# Designing a minibinder for uracil-DNA glycosylase

Our target is uracil-DNA glycosylase from Acidobacteriota.

Target sequence: MLSDLNGSLAPKVFFVGEAPGRAGADRTRRPFFGDKSGDNFQLLLDSIGLDRENIFITSAVMCSPRSPTDANRKPTRSEIKNCSAYLKLVIDLIRPNVIATLGAVALEALALITYHEFRLKTHAGQSLFWNDARLIPLYHPSPQVIAAQRGMSLQLSHFQTLGKLIR

Starting binder: MDEFDEEEERILEDLLREMSELGPLRARHIVRVFKEYRALIRARYPNPDDLEDYRREIRQVARIMRIIIRLRKRARRRQ

The two are predicted to dock like this:
């Protein structure tokens, strides 16, 4: 059942990334924008006609006021744990019906909010139930991941499943 | 007794002012979320000696809520 709190303001998809792309990248203020990962993400969104104005994007690590001097490093498990309370707050405020994680770190961060045993290698591209929402674990759209998958066809197929969920 | 102190009342007033463009039904959600997190923080810092830690956490929740509200306002104006 949709309500005014969920239907008129809820994004069609709530994306959770792993970390900001570049430290101090004020020029691209939007996540997944202005770099190669952002270009790949845009192609994936375009493949299902999903407008950026109908999504919300956050990351598992953006909650700490301590600014990292090395934004390219993978966040530690302690950093993920410390940020889970803030990610939970954002989810509670927005109340998304569909959540999509981009990469394994983001998927792990959700388990700190509400326990799950989902793993990217076995659950990527599948529609799952988590925290009163539909969850789709997705691979990160980075050039490195795309190259390891020998192109975008796998992620394009996973986005087709996402597209069917939001119709 | 679960009355807000002066700082908490100011925080709520500011958040609701930021929300005013989004309609009155969302005000209940903002108040409920703030109450829920205030209760969690109060349970973590029950003693008077913890008051500064309690207030620091309340301000952090307020900061995050304000950021989210502003982001949603910007997304709506693009439409």
């Amino acid at each position: 059942m949709l309500s005014d709190l969920n239907g008129s303001l809820a994004p069609k998809v709530f994306f959770v990334g792993e970390a900001p792309g570049r430290a101090g990248a004020d020029r691209t203020r939007r996540p997944f924008f202005g770099d190669k990962s952002g270009d790949n993400f845009q192609l994936l969104l375009d493949s299902i006609g999903l407008d950026r104005e109908n999504i919300f994007i956050t990351s598992a690590v953006m909650c700490s006021p301590r600014s990292p001097t090395d934004a390219n490093r993978k966040p530690t498990r302690s950093e993920i744990k410390n940020c889970s309370a803030y990610l939970k707050l954002v989810i509670d405020l927005i109340r998304p019906n569909v959540i999509a994680t981009l990469g394994a770190v983001a998927l792990e961060a959700l388990a700190l909010i509400t326990y799950h045993e989902f793993r990217l290698k076995t659950h990527a591209g599948q529609s799952l139930f988590w925290n009163d929402a539909r969850l789709i674990p997705l691979y990160h759209p980075s050039p490195q991941v795309i190259a390891a998958q020998r192109g975008m066809s796998l992620q394009l197929s996973h986005f087709q499943t996402l597209g069917k969920l939001i119709r | 007794m679960d009355e807000f102190d002066e700082e908490e009342e100011r925080i709520l007033e500011d958040l609701l002012r930021e929300m005013s463009e989004l309609g009155p039904l969302r005000a209940r959600h903002i108040v409920r979320v703030f109450k829920e997190y205030r209760a969690l923080i109060r349970a973590r810092y029950p003693n008077p000696d913890d008051l500064e830690d309690y207030r620091r956490e309340i301000r952090q929740v307020a900061r995050i809520m304000r950021i989210i509200i502003r982001l949603r306002k910007r997304a709506r104006r693009r439409q």

Every structure here is computed, and every verdict on binding is a prediction drawn from a modelled interface, not a measurement.

## Trial 1: Q60V and R78K

We begin with Q60V and R78K in the binder's third helix, which together are predicted to weaken binding greatly. In the starting design, our baseline, Q60 rests against the target's Y86, while R78 only grazes the target's E53. The variant cannot be placed reliably on the target. Valine is short and branched, so it may not reach Y86, but we cannot separate the two changes. The baseline stays.

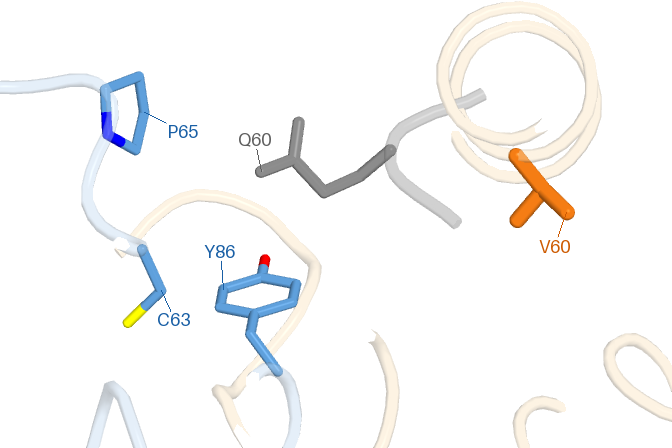
Q60V laid onto the baseline's pose near target C63, P65 and Y86, with the old side chain gray, the new one orange and target residues blue. Dashes in these pictures mark polar contacts in a single prediction; the description keeps to bonds found in a majority of the models.

## Trial 2: V61I and M65Q

With V61I and M65Q, again in the third helix, the binder is predicted to bind worse. Its V61 had brushed the target's L89, and its M65 had leaned on the target's L93; now there is no dependable pose to inspect. A polar amide may be a poor partner for leucine, though the larger isoleucine could also contribute. We keep neither change.

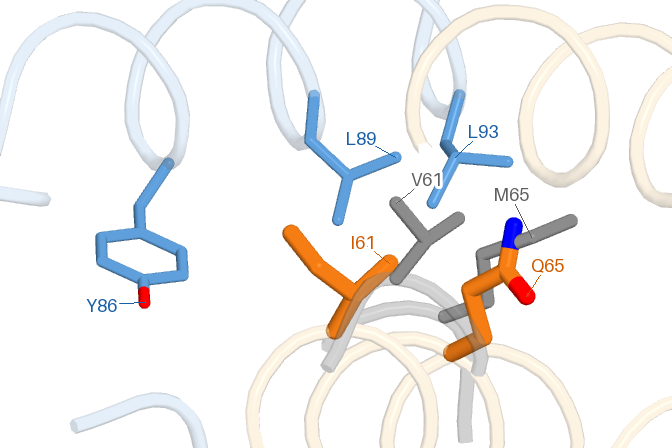
V61I and M65Q, shown with target Y86, L89 and L93.

## Trial 3: R26E and Y37H

Next come R26E and Y37H in the second helix, a pair predicted to be advantageous. Binder R26 lay against the target's L9, whereas E26 only skims the target's R95. Binder Y37 hydrogen-bonded to the target's K88, D92 and the backbone of L89. The smaller histidine keeps the bond to D92 and nestles against K88 and L89.

Notice that the whole pose shifts. Binder V33 gains contact with target D92, binder L40 meets target K88, and binder E57 hydrogen-bonds to target Y86, while binder I68 leaves target V90 and I94. The benefit may come from this new seating, and neither change can claim it alone. Both enter the baseline.

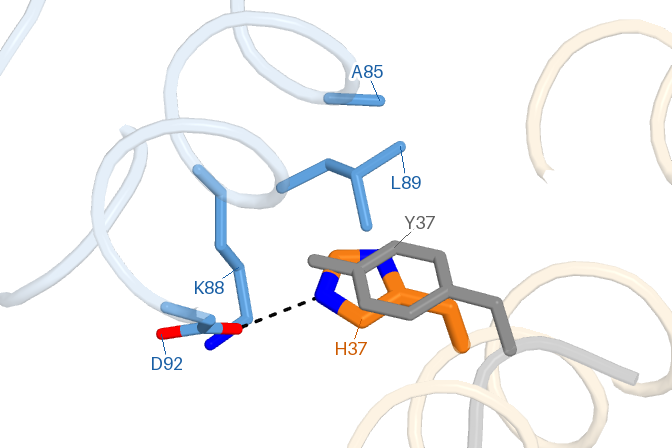
Y37H, shown with target A85, K88, L89 and D92.

## Trial 4: A75E

A75E, near the end of the third helix, is predicted to strengthen binding. The alanine had no lasting contact with the target. Glutamate reaches a target loop, hydrogen-bonding to S8 and the backbone of L9 while also lying against L9. Its length and its carboxylate, a good hydrogen-bond acceptor, probably explain the gain. We carry E75 forward.

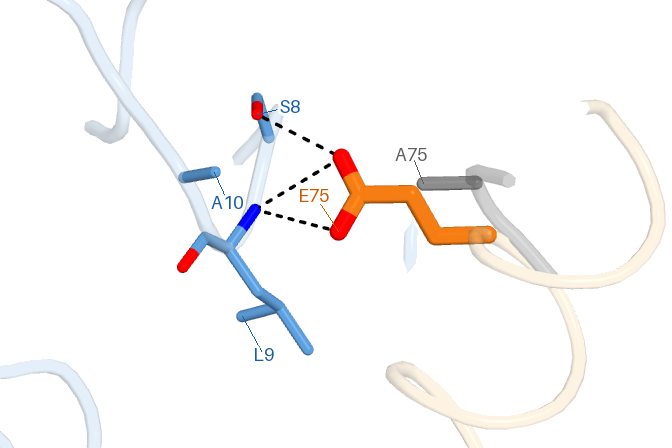
A75E, shown with target S8, L9 and A10.

## Trial 5: V33Y

In the second helix, V33Y is predicted to be severely damaging. The binder's valine sits against the target's D92 and L93, and with tyrosine there, the model finds no trustworthy arrangement of the two proteins. The likely reading is that a bulky ring does not fit where the helix lies this close to the target. Valine stays.

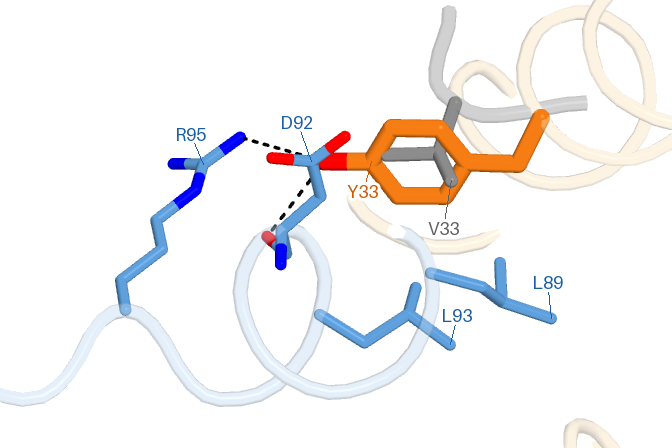
V33Y, shown with target L89, D92, L93 and R95.

## Trial 6: M65Y and I67Y

Now take M65Y and I67Y in the third helix: this variant is predicted to bind far worse. In the baseline, binder M65 touches target L93, and binder I67 touches target L2. With the tyrosines, the binder's position becomes uncertain. Either ring, or both, may crowd a surface suited to slimmer hydrophobic side chains. The baseline is unchanged.

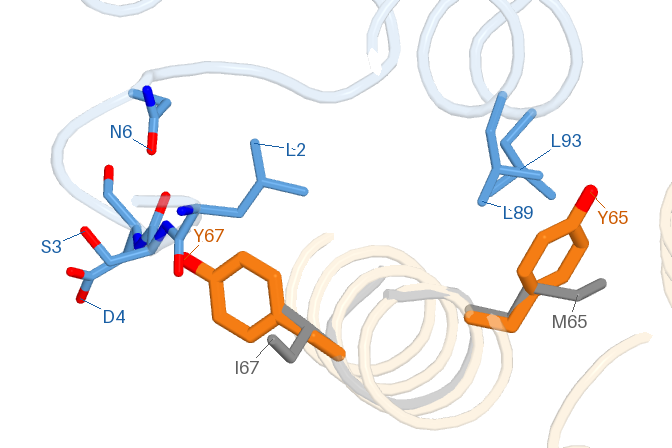
M65Y and I67Y laid onto the baseline's pose, near target L2, S3, D4, L89 and L93.

## Trial 7: R44L and E57F

R44L in the second helix and E57F in the third are predicted to weaken binding sharply. Binder R44 made glancing contact with target A85, which leucine does not maintain. At binder position 57, a hydrogen bond to target Y86 gives way to a phenyl ring against A85 and Y86. Trading charged side chains for greasy ones may suit this edge poorly, but we cannot say which change matters more. Both are dropped.

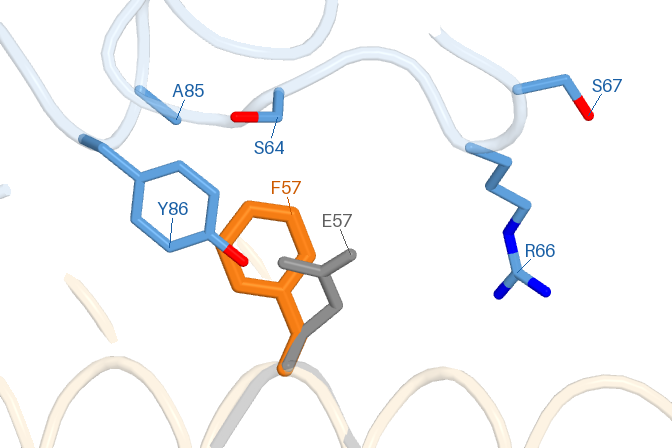
E57F, shown with target S64, R66, S67, A85 and Y86.

## Trial 8: Q60M and L71M

Q60M and L71M, both in the third helix, are predicted to strengthen binding. Binder position 60 still meets target Y86, and position 71 still meets target S3, D4 and L9, so the contacts alone do not explain the gain. Perhaps flexible methionine settles more closely onto these surfaces. At position 60 it retains the reach of glutamine, which the earlier valine lacked. The pair joins the baseline, with the credit undivided.

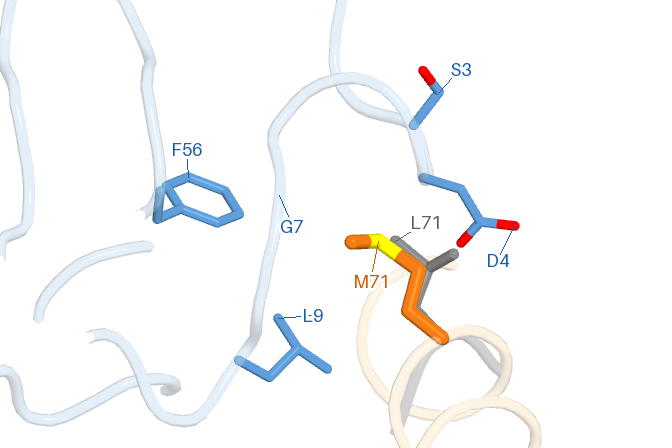
L71M, shown with target S3, D4, G7, L9 and F56.

## Trial 9: E7L

Over in the first helix, E7L is predicted to be tolerated, with binding about the same. Neither glutamate nor leucine holds any contact with the target here, which is probably why even removing a charge matters so little. The baseline keeps E7.

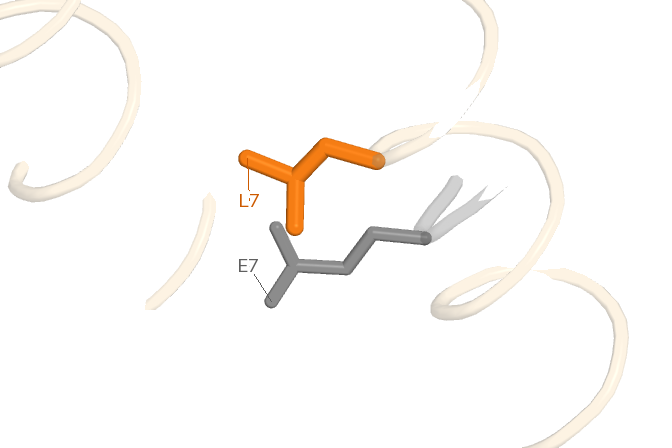
E7L, with no target residue close enough to be drawn.

## Trial 10: R44M and I67V

The combination of R44M and I67V is predicted to be damaging. Binder R44 lightly touched target N82 and A85, and methionine engages neither. Binder V67 still meets target L2, though with one carbon fewer than isoleucine. The cost could lie in the missing charge, a looser fit against L2, or both. We leave these changes behind.

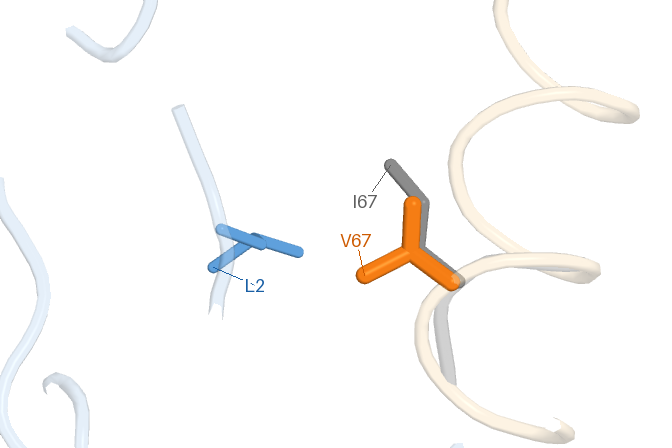
I67V, shown with target L2.

## Trial 11: M19A

For M19A, in the first helix, predicted binding is essentially unchanged. The methionine has no persistent partner on the target, and neither does the alanine, so shortening this side chain appears to take nothing from the interface. The baseline retains M19.

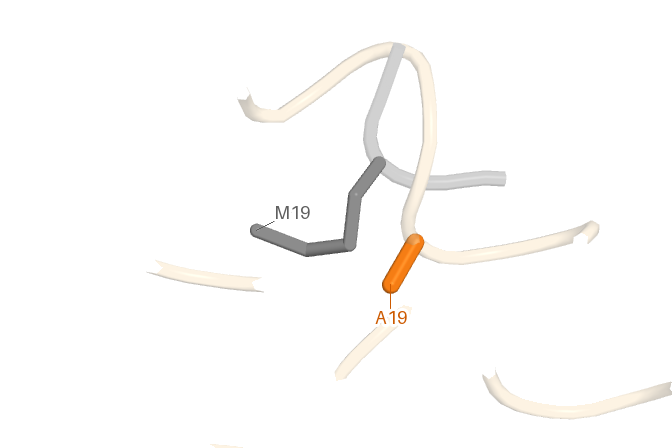
M19A, with no target residue near enough to be drawn.

## Trial 12: I64F and I68N

When we introduce I64F and I68N in the third helix, the binder is predicted to bind worse. Binder I64 touched target Y86 and L89, and phenylalanine extends that to L2 and V90. Binder I68, however, spanned target L2, L9 and L93, while asparagine retains only L93. A shorter-reaching, polar side chain among leucines is a plausible liability, although the ring might also crowd its neighbours. Both isoleucines stay.

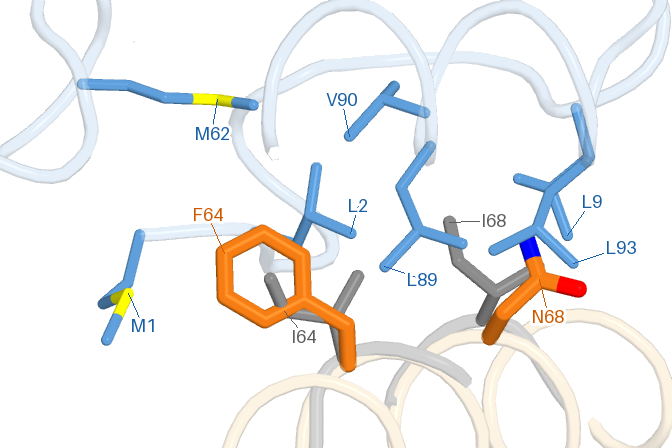
I64F and I68N, shown with target L2, L9, L89, V90 and L93.

## Trial 13: E26F

E26F, in the second helix, is predicted to be roughly neutral. The glutamate's faint contact with target R95 disappears, and phenylalanine finds no regular partner. Elsewhere, binder H29 loses its hydrogen bond to target R95, and binder I68 loses touch with target L93. Apparently these losses can be absorbed, and position 26 does not need a negative charge. With no gain, we keep E26.

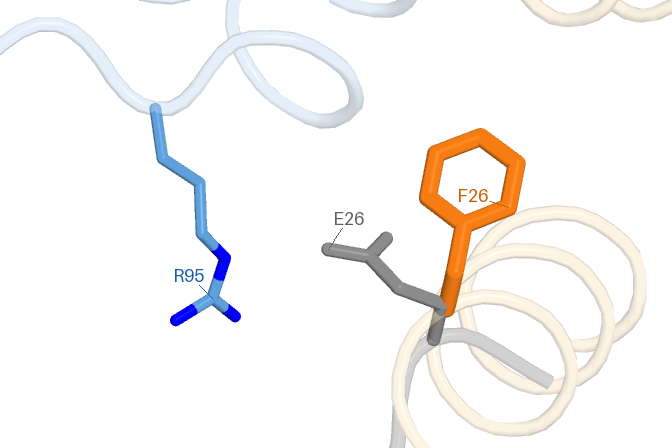
E26F, shown with target R95.

## Trial 14: L40Y and R44I

Together, L40Y and R44I in the second helix are predicted to be highly damaging. Binder L40 lay along target K88, whereas tyrosine meets A85 instead. At binder position 44, light contact with target N82 and A85 is replaced by isoleucine against K81. Binder H29 also loses its hydrogen bond to target R95, but that happened in trial 13 at little cost. Losing the K88 contact or the arginine's charge seems a likelier cause. Neither change is kept.

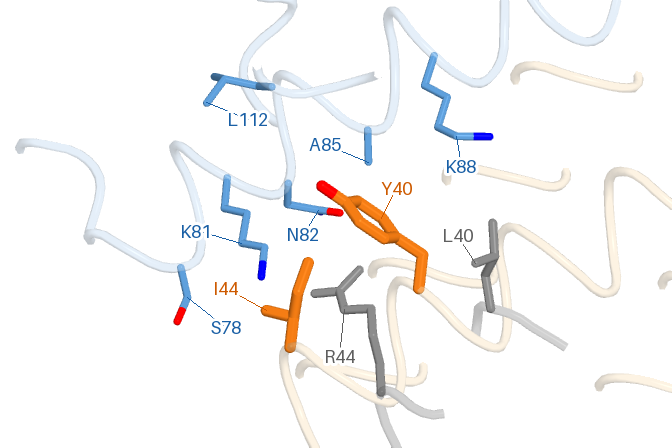
L40Y and R44I, shown with target K81, N82, A85 and K88.

## Trial 15: R44K

On its own, R44K is predicted to be tolerated, leaving binding much as it was. Lysine gives up the arginine's slight contact with target N82 and A85, and binder E57 loses its hydrogen bond to target Y86. Neither interaction seems essential, then. Lysine preserves the positive charge, which may distinguish it from the hydrophobic replacements, although those always came with a second change. The baseline keeps R44.

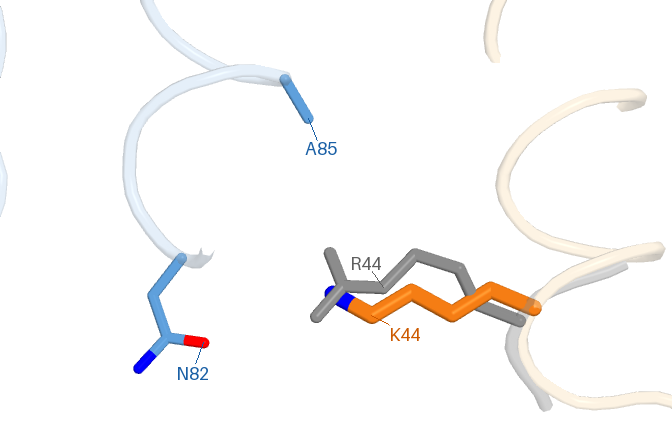
R44K, shown with target N82 and A85.

## The resulting design

The best design is the baseline established in trial 8, carrying R26E, Y37H, Q60M, L71M and A75E. It is predicted to bind far better than the starting binder, and its interface is modelled with confidence.

Final binder: MDEFDEEEERILEDLLREMSELGPLEARHIVRVFKEHRALIRARYPNPDDLEDYRREIRMVARIMRIIIRMRKRERRRQ

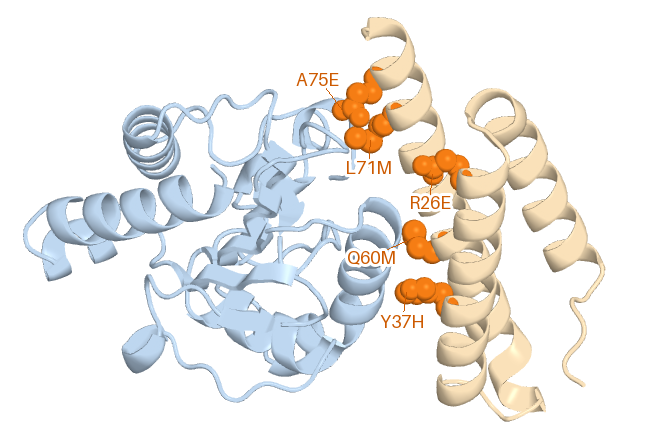
The final complex, with the target pale blue, the binder pale orange and the side chains that differ from the start as orange spheres.

## What this target wants

The predictions favor a hydrophobic core, supplied by the binder's second and third helices, over the target's Y86, L89 and L93 and its loop residues L2 and L9. They favor compact valine at binder position 33, aliphatic side chains at 61, 64, 65, 67 and 68, and methionines at 60 and 71, which were only tested together.

Around that core, the favored design places polar groups where they have partners. The clearest case is binder E75, which hydrogen-bonds to target S8 and the backbone of L9. Binder H37 bonds to target D92, binder H29 bonds to the backbone of that same residue, and binder R74 forms a salt bridge with target D4. Leucine at binder position 40 covers target K88, and either arginine or lysine serves at 44. Binder positions 7, 19 and 26 accept the replacements tried with little predicted effect.

Above all, the predictions argue against a bulky ring at binder position 33. More tentatively, because the changes came in pairs, they disfavor aromatics at 40, 57, 64, 65 and 67, polar amides at 65 and 68, valine at 60 or 67, and hydrophobic side chains at 44.